The starting design was a 118-residue nanobody directed at the cobalamin biosynthesis protein CbiX from Bacillota.

Target sequence: MKKGLMILAHGSKVDETDQIMTKYLEAVSASVNYDQVEKAYLQMMLPSVEMAFLKFHEMNVRDLTILPFFIFNGNHIRMDIPAKLEEMTQLYPEVKIRLLENIGFDQKMADLIIERVAI

Starting nanobody sequence: QVQLVQSGGGLVQAGGSLRLSCAASVRFSSNMVLGWYRQAPGKQRELVADIFPAGLEYYADSGKGRFTISRDNAKNTVYLQMNRLKPEDTAVYYCHAYDRGGGEEEAWGQGTQVTVSS

Predicted starting complex, target first:
């Protein structure tokens, strides 16, 4: 069974957002045990969630894990993402979809801040 | 309205497994999100996992990779399979049902103690 990973971001009107996401996608893909890793955006940028699902489906991914690449919780975690993913579940009933908690607080993120501000 | 009756808790050694069950008094609605929460002594109740009407599963980070939520619609029952249990998983676990249809109706199970010894 092929396993997919979707790194899901909000999207923005600034092209640099996609450049940064691409760097993270490349780094993650090199080090994870998934058959396919894709980025996706909720709005403003491509690929959309729908386009990413189509790609996973075409590649015969049947087990899909989705990580929201957000630090802060908000309506996206509690409302928009679950609603969108339920639509995808109905369109792709053969794909098992697991939504993970967003990044939020993590000591590794705190460690990065500490490193960056070190004198 | 909806009554949720839990079973399956208990004492287990670290590394062990438990399956929690939660049976509903009525059929699950097409808008009902089912889930499991837990509360350790002195801590806030926290979400562990949800399962949505169309089958989408959500997992909090604390149990990710070790816990699996599932449901059996024929039995009106939702399950939480917990593997590779750690002492940090010790808590009262609550089954939860939430109808998103705008009525804001929630139901909670009675709670099931899970104790994981080292």
């Amino acid at each position: 069974m092929k396993k997919g990973l979707m790194i899901l971001a909000h999207g923005s009107k600034v092209d640099e957002t996609d450049q940064i996401m691409t760097k993270y996608l490349e780094a993650v893909s090199a080090s994870v045990n998934y058959d396919q890793v894709e980025k996706a955006y909720l709005q403003m940028m491509l690929p959309s969630v729908e386009m990413a699902f189509l790609k996973f489906h075409e590649m015969n991914v049947r087990d899909l894990t989705i990580l929201p690449f957000f630090i802060f919780n908000g309506n996206h975690i509690r409302m928009d993402i679950p609603a969108k993913l339920e639509e995808m579940t109905q369109l792709y009933p053969e794909v098992k979809i697991r939504l993970l908690e967003n990044i939020g607080f993590d000591q590794k993120m705190a460690d990065l801040i500490i490193e960056r501000v070190a004198i | 309205q909806v009554q949720l009756v839990q079973s399956g808790g208990g004492l287990v050694q670290a590394g062990g497994s438990l399956r929690l069950s939660c049976a509903a008094s009525v059929r699950f609605s097409s808008n009902m999100v089912l889930g499991w929460y837990r509360q350790a002594p002195g801590k806030q109740r926290e979400l562990v996992a949800d399962i949505f009407p169309a089958g989408l599963e959500y997992y909090a980070d604390s149990g990710k990779g070790r816990f699996t939520i599932s449901r059996d619609n024929a039995k009106n029952t939702v399950y939480l399979q917990m593997n590779r249990l750690k002492p940090e998983d010790t808590a009262v676990y609550y089954c939860h049902a939430y109808d998103r249809g705008g009525g804001e109706e929630e139901a909670w199970g009675q709670g099931t103690q899970v104790t994981v010894s080292s």

Residues are numbered sequentially along each chain, without an antibody numbering scheme. All structures and outcomes described here were computed, and none was measured.

The nanobody sat on the target mainly through CDR2. Binder E57 and Y59 formed backbone hydrogen bonds along a target strand and the loop following it, at I97, L99 and E101. Binder F52, A54 and L56 lay against a neighbouring target helix carrying P82, L85, E86 and T89. R100 in CDR3 formed a salt bridge with target E86, while framework residues D61 and K64 reached target E101 and L100. Each mutant was made from, and compared with, the best design up to that point, called the template.

## Mutant 1

Three CDR2 changes were combined: P to S at position 53, E to N at 57 and Y to F at 59. The predicted binding verdict was much worse, and the template was retained. Binder P53 had grazed target E86, E57 had formed a salt bridge with target K96, and Y59 had rested on target R98. The mutant lacked the charge at 57 and the hydroxyl at 59, but with no reliable pose the cause could not be assigned.

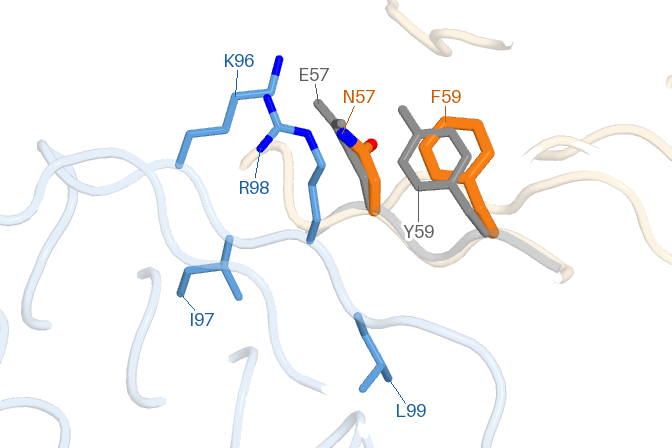
E to N at 57 and Y to F at 59, overlaid on the template pose near target K96, I97, R98 and L99, with old side chains gray, new ones orange and target residues blue. The close-ups each come from a single predicted structure, whose polar contacts are dashed; a bond that most other predictions lack is treated as absent in the text.

## Mutant 2

The mutant with Y to W at CDR2 position 59 behaved as an improved binder in the prediction and became the template. Like the tyrosine, W59 packed on target R98 and made backbone hydrogen bonds with target L99 and E101. Its partners were unchanged, so the contacts alone did not explain the gain, although the broader indole may have covered the arginine side chain better.

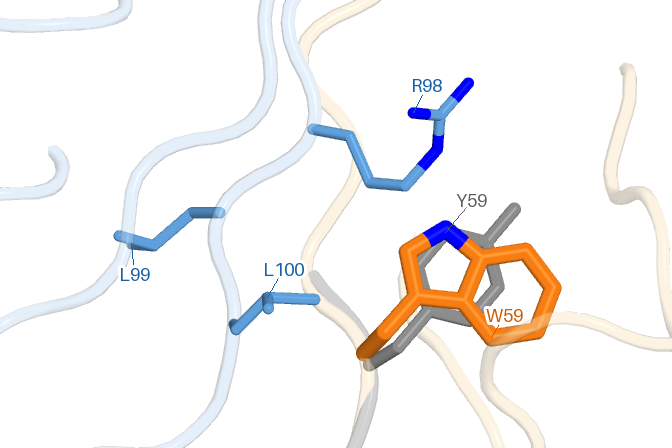
Y to W at 59, with target R98, L99 and L100.

## Mutant 3

Relative to the template, F to L at position 52, P to I at 53 and E to D at 57, all in CDR2, were predicted to strongly disfavor complex formation and were discarded. Binder F52 had packed on target P82 and E86, beside P53, and E57 had paired with target K96 and R98. No dependable pose emerged. Aspartate kept the charge with a shorter reach and leucine removed a flat ring from the helix, either of which might have mattered.

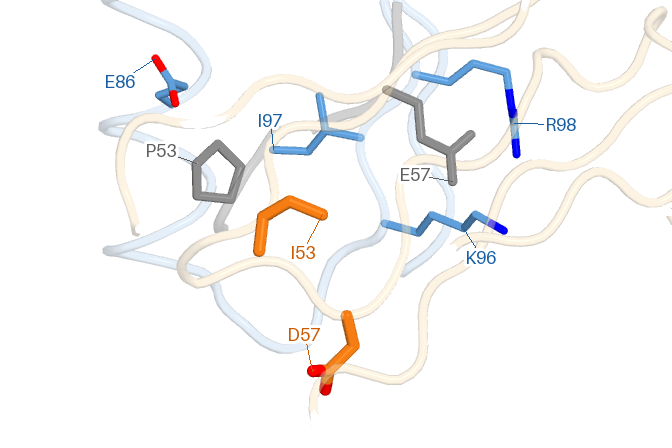
E to D at 57 and P to I at 53, overlaid on the template pose near target E86, K96, I97 and R98.

## Mutant 4

When CDR2 received A to I at position 54, Y to F at 58 and W to F at 59, predicted affinity fell sharply, and the template stood. Binder A54 had touched target T89, Y58 had lain on target L99 and E101, and W59 had covered target R98. The mutant could not be placed with confidence. Crowding at 54 or the smaller ring at 59 were plausible but unseparated causes.

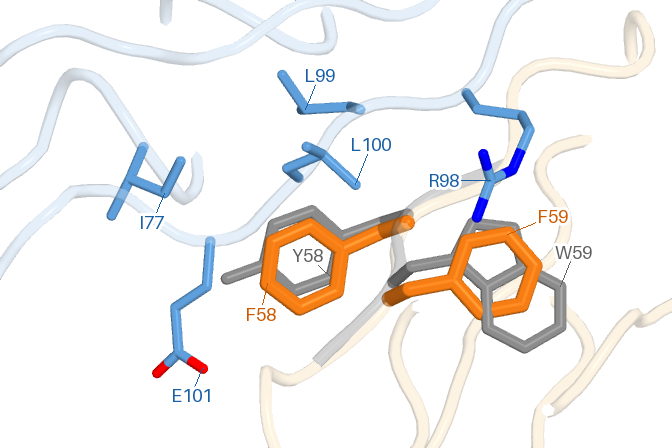
W to F at 59 and Y to F at 58, with target I77, R98, L99, L100 and E101.

## Mutant 5

Swapping in G to N at position 55, L to Y at 56 and Y to N at 58 left a much weaker predicted binder, which was set aside. In the template's CDR2, G55 had barely reached target T89 and I97, while L56 had nestled between helix and strand against target P82, L85, E86 and I97. No clear pose remained. Tyrosine may have been too large for that space, and N58 offered little nonpolar surface to target L99.

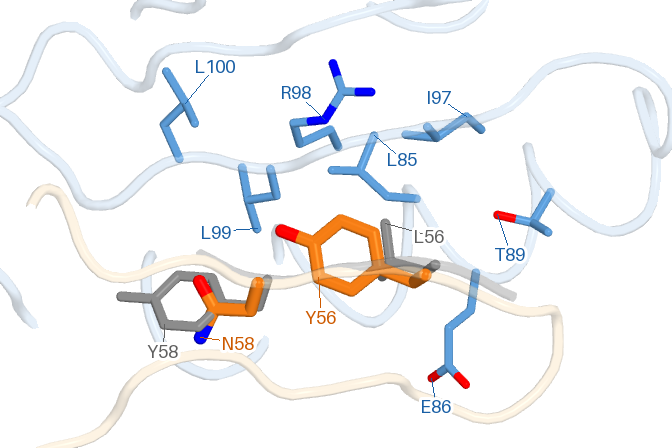
L to Y at 56 and Y to N at 58, overlaid on the template pose near target L85, E86, I97 and L99.

## Mutant 6

For P to R at position 53, G to L at 55 and L to M at 56, the computed verdict was far poorer binding, and none was kept. Two lightly contacting CDR2 residues gained bulk, and the branched leucine against target L85 and I97 became a flexible chain. Replacing both proline and glycine could have reshaped the loop, but no trustworthy pose was available to show this.

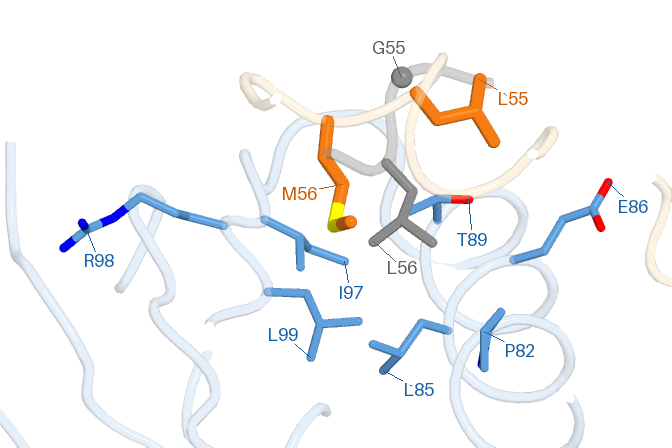
L to M at 56 and G to L at 55, with target P82, L85, E86, T89 and I97.

## Mutant 7

The mutant with F to I at position 52 and L to R at 56 in CDR2, plus R to I at 100 in CDR3, was modelled as a severely compromised binder and was dropped. All three original residues had contacted target E86, R100 through a salt bridge. The complex lost its defined pose. A charge beside target L85 and I97 was probably costly, although the changes were not separated.

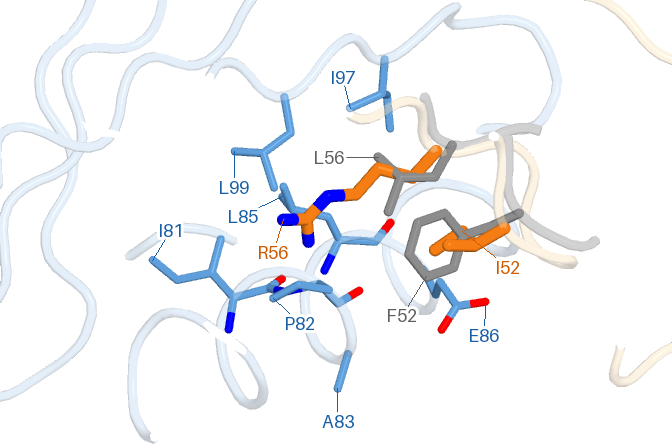
L to R at 56 and F to I at 52, overlaid on the template pose near target P82, L85, E86 and I97.

## Mutant 8

Together, P to V at position 53, G to L at 55 and Y to F at 58 seemed in the prediction to weigh heavily against complex formation, so the template remained. Binder P53 and G55 had only brushed the target, and phenylalanine preserved the ring that had met target L99 and E101. These contacts did not explain the loss of a credible pose, which may have reflected an altered CDR2 shape.

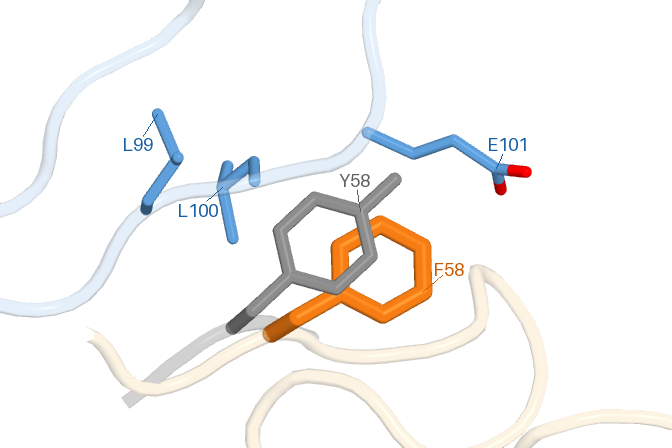
Y to F at 58, overlaid on the template pose near target L99, L100 and E101.

## Mutant 9

With F to H at position 52, E to Q at 57 and Y to N at 58, expected affinity dropped steeply, and the changes were rejected. No settled pose was found. The CDR2 side chains facing target P82 and L99 had become more polar, and glutamine could not reproduce the salt bridges to target K96 and R98. Any of these could have contributed.

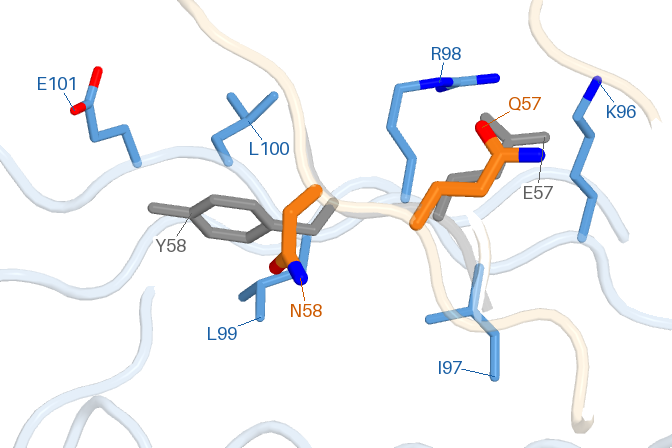
E to Q at 57 and Y to N at 58, overlaid on the template pose near target K96, R98, L99 and E101.

## Mutant 10

Introducing L to F at position 56, E to H at 57 and Y to K at 58 gave a far weaker predicted binder, which was not pursued. This CDR2 stretch had spanned target L85 and the strand from K96 onward. The mutant, which had no convincing pose, enlarged the residue between helix and strand and traded an acid for a base near target K96 and R98, possibly adding both crowding and repulsion.

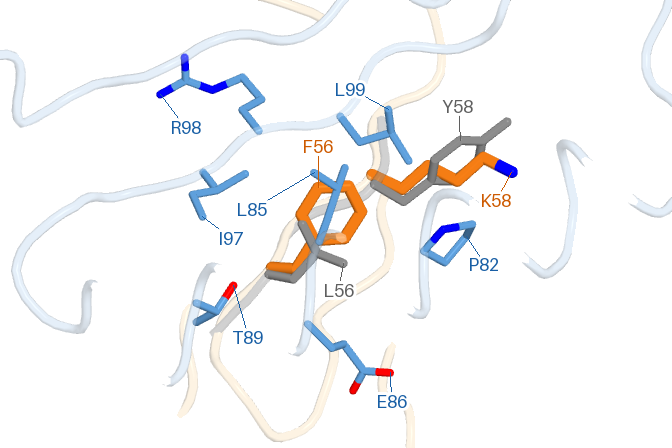
L to F at 56 and Y to K at 58, overlaid on the template pose near target L85, I97, R98 and L99.

## Mutant 11

The predicted verdict on F to Y at position 52, P to S at 53 and G to N at 55 was improved binding, and this CDR2 mutant became the template. Where glycine had hardly touched, N55 packed on target T89, hydrogen bonded to the backbone of target P93 and paired its own backbone with target I97. Binder Y52 kept target P82 but not E86, and S53 had no stable partner. Binder D50 gained a salt bridge with target R78, while A54 left target T89.

The added hydrogen bonds plausibly helped, but no change was isolated. S53 and N55 had each appeared in a much poorer mutant, so those combinations had not ruled them out.

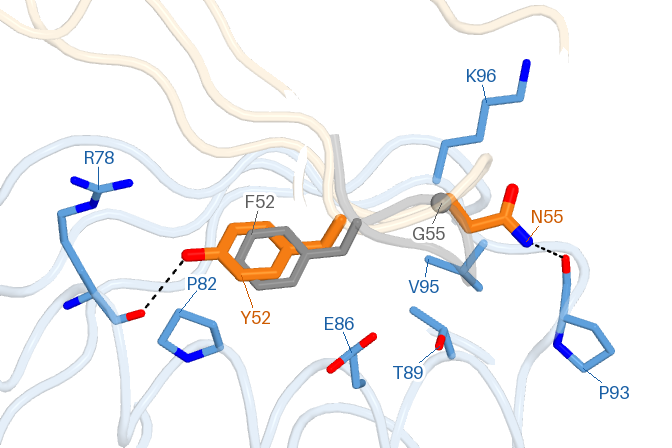
G to N at 55 and F to Y at 52, with target P82, E86, T89, P93 and V95.

## Mutant 12

The mutant with only R to I at CDR3 position 100 was predicted to be a compromised binder, and arginine was retained. The salt bridge with target E86 disappeared, and I100 found no lasting contact. Binder S53 gained a hydrogen bond to target E86, and L56 and Y58 gained packing on target P82 and R78, respectively. These apparently did not make up for the lost charge pair.

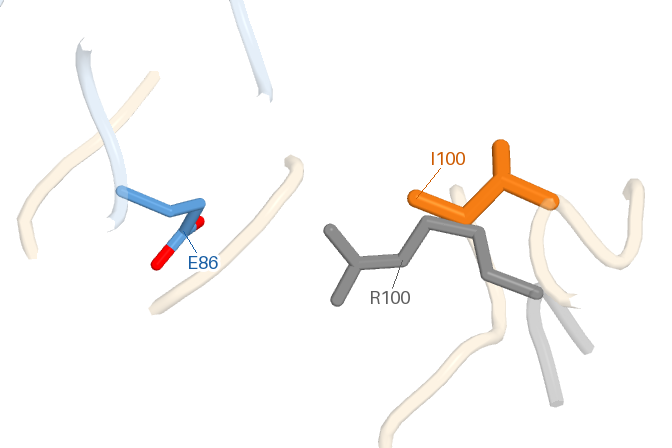
R to I at 100, with target E86.

## Mutant 13

Against the template, L to D at CDR2 position 56, with Y to N at 98 and R to K at 100 in CDR3, was computed to greatly disfavor the complex and was abandoned. Binder L56 had packed on target L85, E86 and I97, whereas Y98 had no regular contact. No secure pose resulted. Lysine kept a positive charge for target E86, so an acid in the largely nonpolar site at 56 was the likeliest, though unproven, cause.

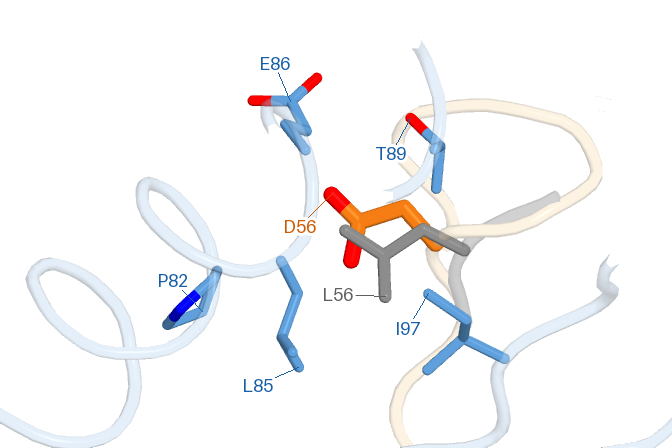
L to D at 56, overlaid on the template pose near target P82, L85, E86 and I97.

## Mutant 14

When E to H at CDR2 position 57 was made alone, predicted affinity fell greatly, and glutamate was kept. In this template, binder E57 had shown only backbone hydrogen bonds with target I97 and L99, which histidine could in principle also form. The contacts therefore did not account for the loss of a reliable pose. A general attraction to the basic target K96 and R98 may have been involved.

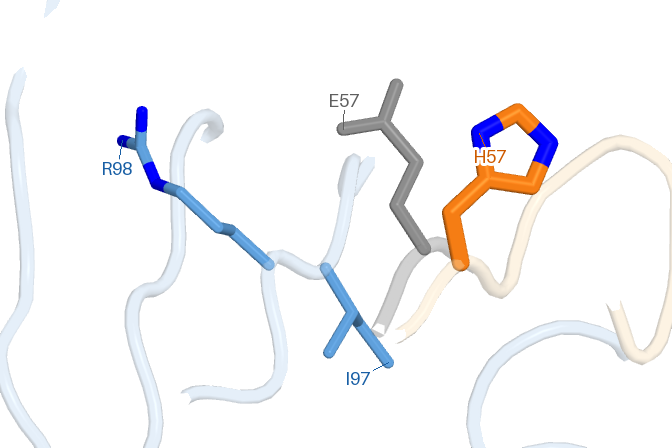
E to H at 57, with target I97 and R98.

## Mutant 15

Swapping in A to G at position 54 and Y to L at 58 in CDR2, with G to N at 102 in CDR3, produced a stronger predicted binder and a new template. Binder L58 kept the tyrosine's packing on target L99, L100 and E101 but gave up I77. G54 skimmed target T89, where alanine had no steady contact, and position 102 still had no partner.

Elsewhere, binder L47 gained target E101, while Y52 packed on and S53 hydrogen bonded to target E86. Binder N55 lost target T89 and P93, and D61 lost its hydrogen bond to target E101. Smaller side chains may have let CDR2 settle differently, but the credit could not be divided.

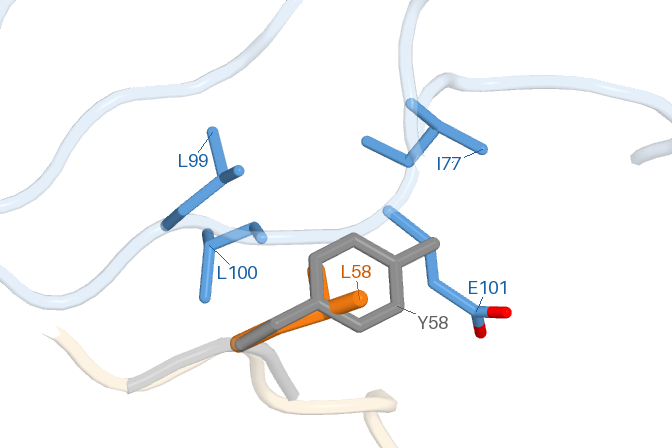
Y to L at 58, with target I77, L99, L100 and E101.

## Mutant 16

For Y to F at CDR2 position 52, the predicted binding verdict was steady, and the template was kept. Both rings packed on target P82 and E86, suggesting that the hydroxyl contributed little here.

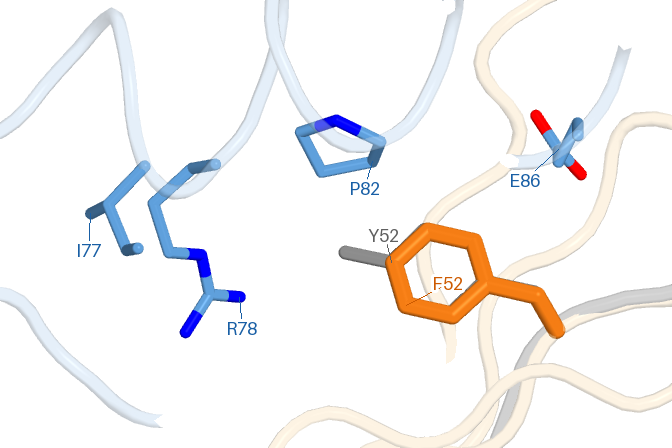
Y to F at 52, with target I77, R78, P82 and E86.

## Final design and preferences of the target

Mutant 15 was the best design overall. It carried Y52, S53, G54, N55, L58, W59 and N102 and was predicted to bind far better than the start, with moderate confidence in the modelled interface.

Final nanobody sequence: QVQLVQSGGGLVQAGGSLRLSCAASVRFSSNMVLGWYRQAPGKQRELVADIYSGNLELWADSGKGRFTISRDNAKNTVYLQMNRLKPEDTAVYYCHAYDRGNGEEEAWGQGTQVTVSS

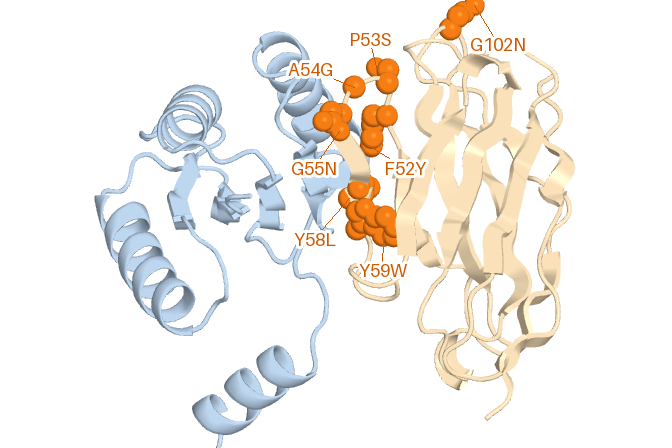
The whole final complex, with the target pale blue, the binder pale orange and side chains differing from the start as orange spheres.

The predictions favored a CDR2 whose backbone paired with target I97, L99 and E101 through binder positions 55, 57 and 59. Single changes supported tryptophan over tyrosine at 59 against target R98, glutamate over histidine at 57 near target K96, and arginine over isoleucine at 100 opposite target E86. At 52, either phenylalanine or tyrosine served against target P82.

Evidence from combined changes was less direct. It favored leucine at 56 against target L85 and I97, nonpolar packing by leucine at 58 on target L99 and L100, and small or polar residues at 53 to 55, with S53 hydrogen bonding to target E86 and N55 to the target backbone. The predictions argued for avoiding any tested replacement of L56 or E57, loss of the salt bridge from position 100, and large aliphatic side chains at 53 to 55.